# Fitting a nanobody to the loops of an ester cyclase

How do you grip a surface made largely of loops, where prolines, threonines and glycines lie among a few charged side chains? Proline rings offer small nonpolar patches, while exposed backbone groups need hydrogen-bond partners once their water is displaced. That was the problem posed by this site on an ester cyclase from Parvibaculaceae, and the binder was a nanobody. Every structure and effect on binding that I describe was computed, not measured.

The target: MDMHNFAKTAQTAFNARDIKTLATQWADDLEYLGPDGAPVTGKEHSIAREEAIWAGVPDIKVSLTCFTAEGDRGVLQGTMSGTHTGTLSTADGTFPPTGKKVVIDFVALFDFENGLAKRERVYYDRAALAAQLTGA

The starting nanobody: QVKLEESGGGLVQAGGSLRLSCAASGSISSIYQYGWFRQAPGKEREFVADIKVSDDTTYYADSVKGRFTIYRDNYKNTVYLQMNSLKPEDTAVYYCNANDRKKGEAYWGQGTQVTVSS

A model of the two together, with the target as the first chain:
């Protein structure tokens, strides 16, 4: 797997709000597992998830800092940052706008099939994000 | 290149009313949401109200519901905040915000001072 091209495409498309290009890297039956949920199958759910992020944090940018692959398994590390000026849906609930800066350090694990992301598992500190949104 | 210019702040007695205005200019065609935020001295900025461009759907912070109304004049590209039944706790600098998720930008005005005296 060319993890460098995968990562560059994902970062560029996300930051440009180019959902069509971003989704070209996903299998139609992409399985997603976030920090707190059961697996959800279908790339339409991942499309909706990205659009919800953009709605809640309209100026969000992702910066990918590390990527590696072994065969058809890849790992990305990165940071998302922006200002919480829209309604944001997260694993911990829906947050009305706060005007606060948000910073999320994350790791995403990918399994690839036929050059497409078939499984994605995402890790980040839920407590740290909740504290930023609530001021704790 | 979006410019937001607030006006209408001032000194008012408790129980009084003010209307804030935010004039938007520049590349505003893809802005999907306008809002008002406020910041009292020594406190973090907090949400007041917002309005969606597509259908004028509004949302309010609990502390202002029933007292404040956000609305738009599409011809003037202006967003208003009508503030009624003002309390000393409403004293703050009020900031206009505009969100453009397609460009990945959030725009802010420079703020207008509202002071509510007892």
């Amino acid at each position: 797997m060319d993890m460098h091209n995968f990562a560059k495409t994902a970062q560029t498309a996300f930051n440009a709000r180019d959902i069509k290009t971003l989704a070209t890297q996903w299998a139609d039956d992409l399985e997603y597992l976030g920090p707190d949920g059961a697996p959800v199958t279908g790339k339409e759910h991942s499309i909706a998830r990205e659009e919800a992020i953009w709605a809640g944090v309209p100026d969000i940018k992702v910066s990918l800092t590390c990527f590696t692959a072994e065969g058809d398994r890849g790992v990305l590390q990165g940071t998302m940052s922006g200002t919480h000026t829209g309604t944001l849906s997260t694993a911990d609930g829906t947050f009305p706008p706060t005007g606060k800066k948000v910073v999320i350090d994350f790791v995403a694990l990918f399994d690839f099939e036929n050059g497409l992301a078939k499984r994605e598992r995402v890790y980040y500190d839920r407590a740290a994000l909740a504290a930023q949104l609530t001021g704790a | 290149q979006v410019k937001l210019e607030e006006s209408g702040g001032g000194l008012v007695q408790a129980g009084g009313s003010l209307r804030l205005s935010c004039a938007a200019s520049g590349s505003i065609s893809s802005i999907y949401q306008y809002g008002w935020f406020r910041q009292a001295p020594g406190k973090e900025r907090e949400f007041v109200a917002d309005i969606k461009v597509s259908d004028d759907t509004t949302y309010y912070a609990d502390s202002v519901k029933g007292r404040f109304t956000i609305y738009r004049d599409n011809y003037k590209n202006t967003v208003y905040l009508q503030m009624n039944s003002l309390k000393p706790e409403d004293t703050a600098v009020y900031y206009c915000n505009a969100n453009d998720r397609k460009k990945g930008e959030a725009y802010w005005g420079q703020g207008t001072q509202v002071t509510v005296s007892s």

I number each chain sequentially, without an antibody numbering scheme. In the starting model, the nanobody's CDR3 lay against target W54, A55, P58, D59 and T85. Its framework residues F37, F47 and W108 together covered target T85 and the stretch from P97 to G99, and its E44 formed a salt bridge with target K100. A script chose the mutations, and each step was built on and compared with the current lead.

## D50Y+D100H

The predicted effect of D50Y+D100H on binding was detrimental. Binder D50, in CDR2, had only grazed target P97, as D100, in CDR3, had grazed target P58. The variant traded both negative charges for rings and could not be placed reliably, so I can't say which mutation was responsible. The starting design remained the current lead.

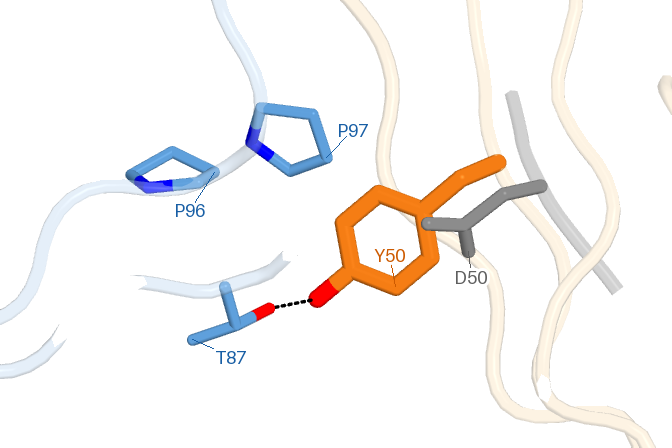
D50Y near target T87, P96 and P97, with the old side chain gray, the new one orange and target residues blue. In every panel, a dashed line is a polar contact in that particular model; the text counts only contacts that most of the models share.

## N97E

N97E was worth a look, because it impaired predicted binding. Binder N97, at the base of CDR3, had rested against target T85. Glutamate may have been too long, or too costly to strip of water there, but no dependable pose emerged to test that idea. It was dropped.

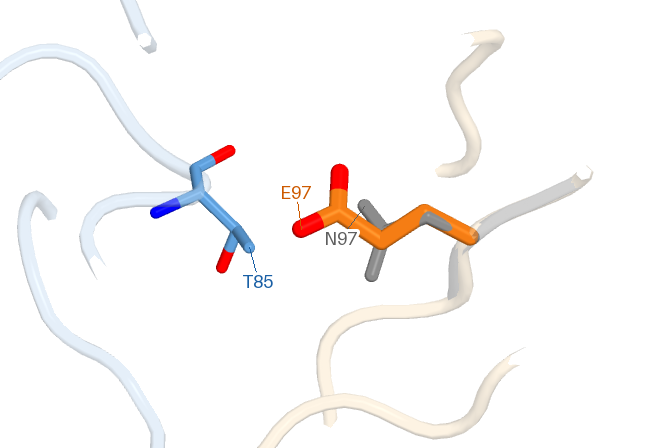
N97E beside target T85, with the variant laid onto the earlier design's pose.

## N99F+E105R

The N99F+E105R variant was predicted to associate less readily than the current lead. In CDR3, N99 had touched target P58 and hydrogen-bonded to both the backbone and side chain of target T85, while E105 only skirted P58 and D59. A phenylalanine side chain cannot make those bonds, though the charge reversal may also have mattered. The variant's placement was uncertain, and it was set aside.

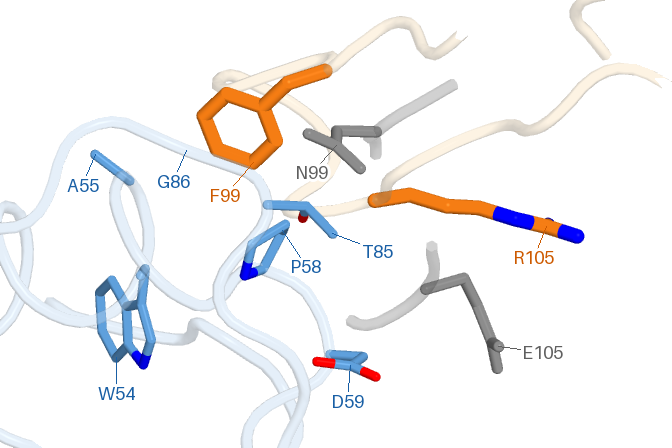
N99F+E105R with target W54, A55, P58, D59, T85 and G86.

## D50F+A106V

According to the prediction, D50F+A106V made the binder far better at holding the target. Where binder D50 had hardly reached target P97, F50 packed against it. In CDR3, A106 had touched only target D59, whereas V106 reached P58 and T85 too, although binder N97 lost its packing on T85.

Aromatic rings stack well on proline, and valine adds compact nonpolar surface, so either or both could have supplied the gain. This variant became the current lead.

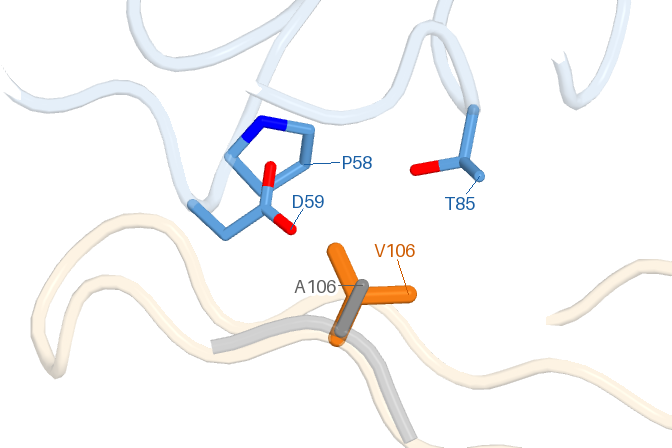
A106V with target P58, D59 and T85.

## N99F

Here's my read on N99F: probably a large loss in affinity, going by the model. In the current lead, binder N99 lay against target P58 and T85 and kept its hydrogen bonds to T85. With phenylalanine there, no credible complex emerged. This time the mutation stood alone, so I infer that the pocket needed asparagine's polar amide, its modest size, or both. N99 stayed.

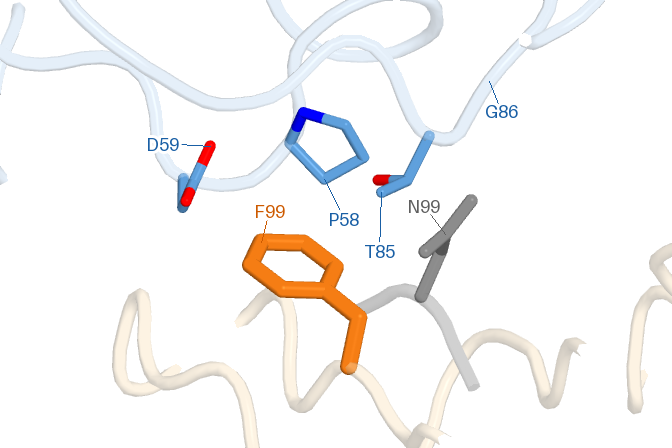
N99F among target P58, D59, T85 and G86.

## R101V

The computed effect of R101V on binding was favorable. Binder R101, in CDR3, had leaned on target W54 and used its own backbone to hydrogen-bond with target R17. V101 lost that bond, kept W54 and added target P58. A short hydrophobic side chain plausibly suited those rings, and removing a positive charge near R17 may have helped. R101V joined the current lead.

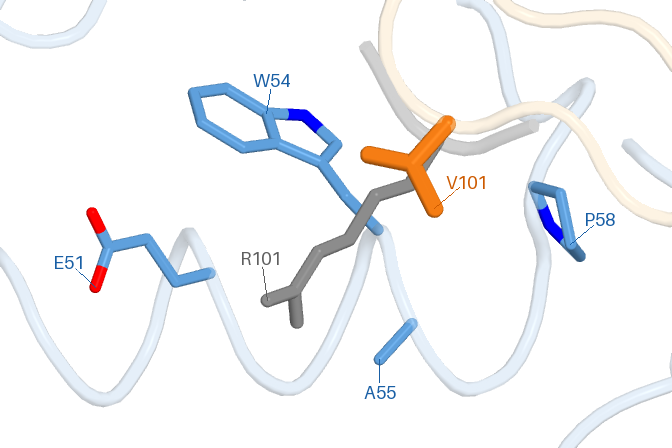
R101V with target E51, W54, A55 and P58.

## N97H+N99H

N97H+N99H deserved a look, because it severely impaired modelled binding. Binder N97 had by then been only brushing target T85, while N99 was hydrogen-bonded to it. Histidine is polar too, but its ring probably could not reproduce the amide's fit. With no trustworthy pose, I can't divide the loss between the mutations. Neither was kept.

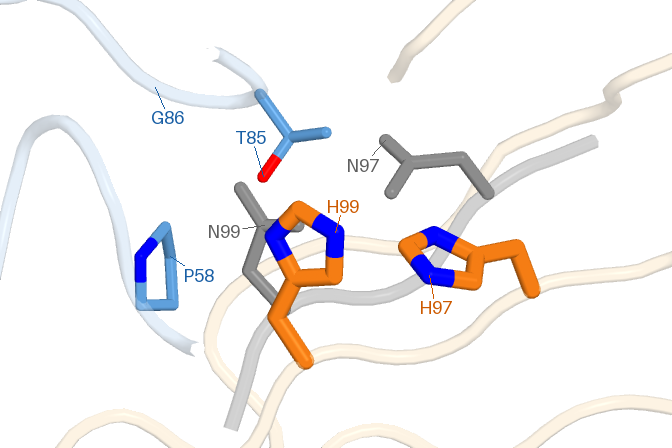
N97H+N99H near target P58, T85 and G86.

## Y59I

The Y59I variant was expected to associate less readily than the current lead. Binder Y59, in CDR2, had lain against target P96, whereas I59 merely grazed target T87. Binder V101 picked up target A55, but apparently that did not make up for losing the ring against proline in this background. The current lead kept Y59.

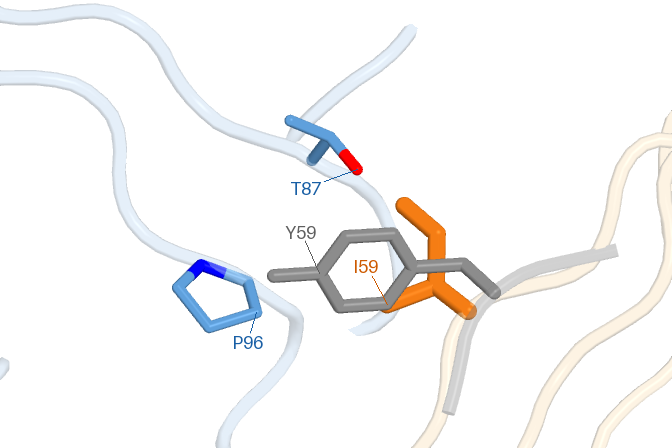
Y59I with target T87 and P96.

## D100N+G104K

By the prediction, D100N+G104K left the binder much worse at holding the target. Both CDR3 positions had been marginal contacts, D100 near target P58, and G104 near target R17, P58 and D59. Lysine might have crowded that space or repelled R17, or the loop might have needed glycine's flexibility. The variant had no reliable pose, however, and D100N could have contributed. Both were discarded.

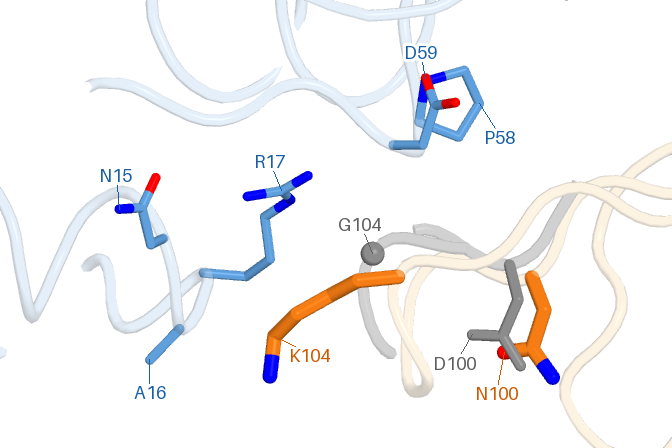
D100N+G104K with target N15, A16, R17, P58 and D59.

## E105G

My read on E105G was a probable loss in predicted affinity. Binder E105 had made glancing contact with target P58 and D59, and G105 retained only a light touch on P58. Elsewhere, binder E44 added packing against target K100. These small shifts did not explain the result, though glycine may have loosened CDR3. E105 stayed.

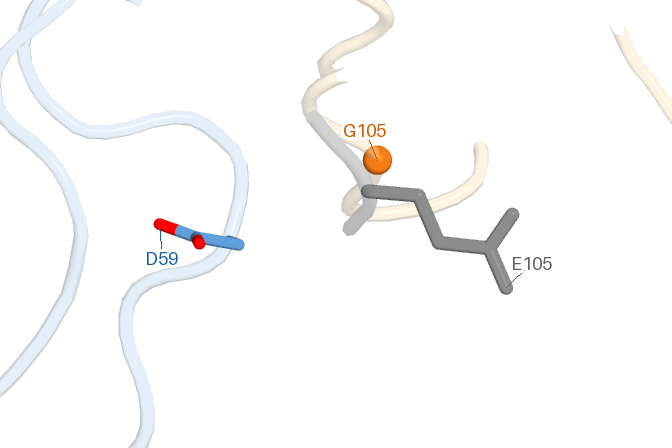
E105G beside target D59.

## T57S

The effect of T57S on predicted binding was about neutral. Neither threonine nor serine at this CDR2 position made lasting contact with the target, so removing a methyl group presumably changed little. The current lead was unchanged.

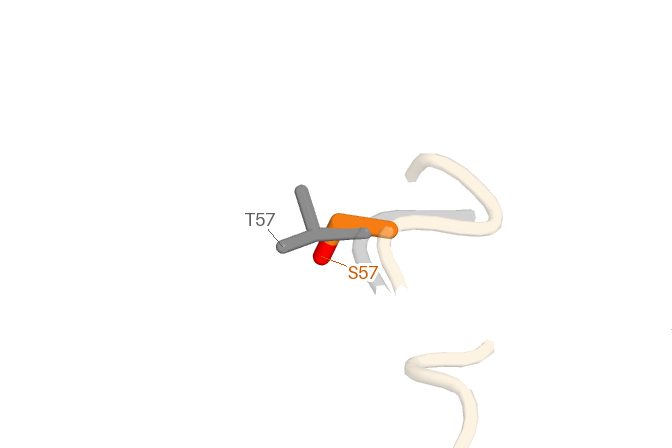
T57S, with no target residue close enough to be drawn.

## Y59F+N99S

Y59F+N99S merited a look, because it weakened computed binding. Binder F59 kept target P96 and also reached P97. Binder S99 still touched target P58, but lost the packing and hydrogen bonds with T85. I suspect serine was too short to span that gap, although neither mutation was tried alone. The pair was not carried forward.

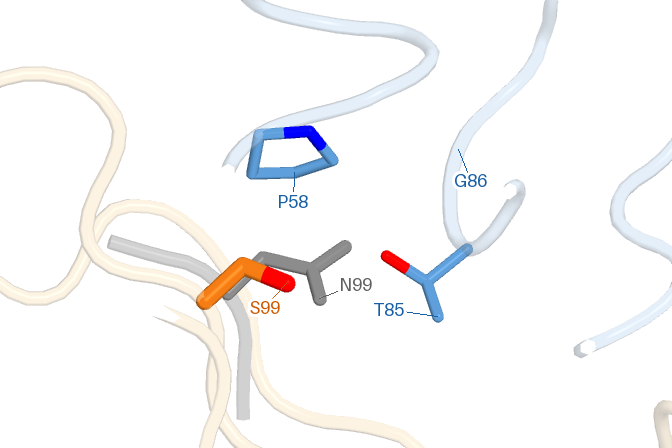
N99S near target P58, T85 and G86.

## Y32L+Y59I

The Y32L+Y59I variant was predicted to associate more readily than the current lead. In CDR1, Y32 had hydrogen-bonded to the backbone of target A55, while L32 made no persistent contact. Binder I59 only brushed target T87 and P96, giving up tyrosine's packing.

So both mutated positions lost contact, but look at their surroundings. Binder Q33 switched its hydrogen bond from the backbone of target T85 to that of A55. Binder F47 gained target T98, and V101 gained A55, while N99 stopped packing on T85 but kept its hydrogen bonds.

Y59I alone had been unfavorable on this same lead, so Y32L made the difference, perhaps by letting the interface resettle. Whether it would have helped without Y59I went untested. Both entered the current lead.

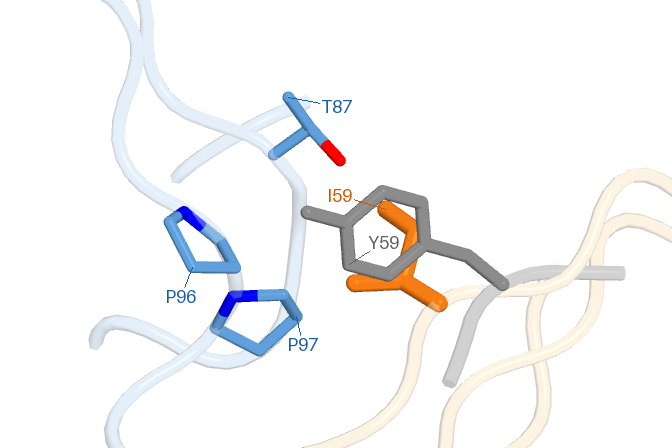
Y59I with target T87, P96 and P97.

## N99L+G104L

According to the model, N99L+G104L made the binder far worse at holding the target. Leucine is close to asparagine in size but could not supply binder N99's side-chain hydrogen bonds to target T85. G104L added bulk where the binder passed target R17, P58 and D59. Either could have hurt, and the variant's position on the target was unresolved. Neither was retained.

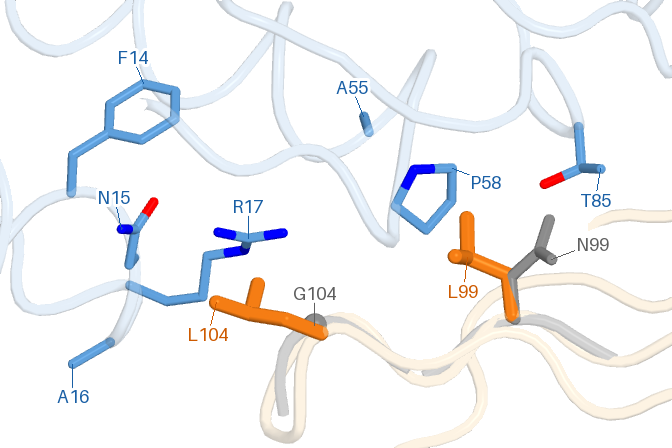
N99L+G104L laid onto the earlier design's pose, near target residues including A16, R17, P58 and T85.

## F50L+G104Y

Here's my read on F50L+G104Y: probably a steep fall in affinity, as computed. F50L removed the binder's aromatic ring from target P97, and G104Y put a large ring where glycine had skimmed target R17, P58 and D59. Lost stacking and new crowding were both plausible, but there was no convincing pose to distinguish them. The current lead stood.

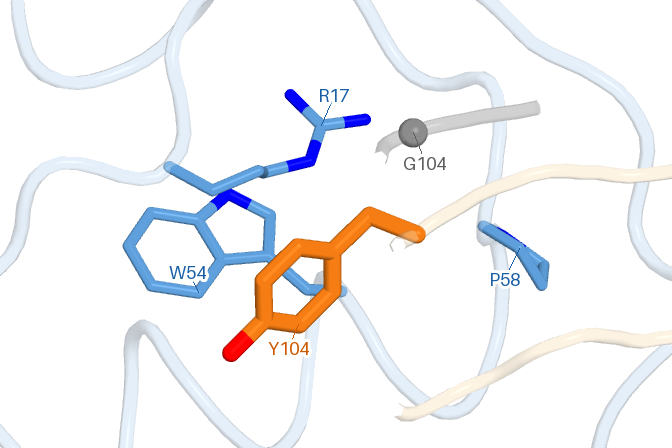
G104Y with target R17, W54 and P58.

## Y32L+D50F+Y59I+R101V+A106V

The best design overall carried Y32L+D50F+Y59I+R101V+A106V. It was predicted to bind far better than the starting nanobody, and its interface was modelled with confidence.

The final nanobody: QVKLEESGGGLVQAGGSLRLSCAASGSISSILQYGWFRQAPGKEREFVAFIKVSDDTTIYADSVKGRFTIYRDNYKNTVYLQMNSLKPEDTAVYYCNANDVKKGEVYWGQGTQVTVSS

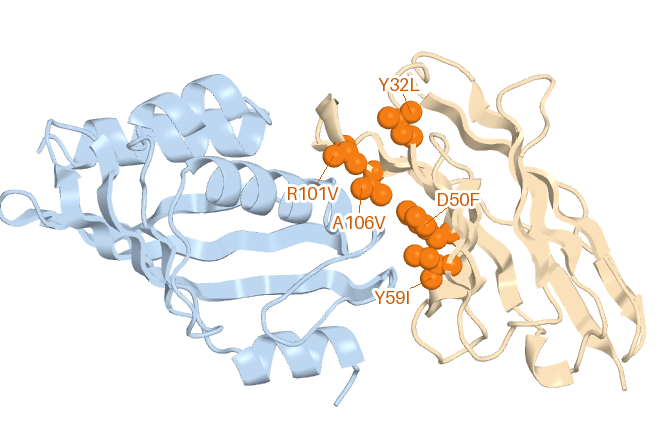
The whole final complex, with the target pale blue, the binder pale orange and the side chains that differ from the start as orange spheres.

So what did this target want from a binder? The predictions favored a polar anchor surrounded by nonpolar packing. The anchor was binder N99, hydrogen-bonded to target T85, and every variant that replaced it fared worse. Around it they favored compact hydrophobic side chains, with V101 on target W54, A55 and P58, and V106 on target P58 and D59. An aromatic F50 covered target P97, though its benefit was seen only together with V106.

Binder Q33 added a hydrogen bond to the backbone of target A55, in an arrangement where I59 was favored only alongside L32. The framework, never varied, supplied the aromatic F37, F47 and W108 around target T85 and P97 to G99, plus the salt bridge from E44 to target K100.

The predictions argued against glutamate at binder position 97 and glycine at 105. They also disfavored every variant with a large side chain at 104, although each carried a second mutation. On this evidence, I would keep the amide at 99 and the glycine at 104, and meet the target's rings with closely fitting nonpolar side chains.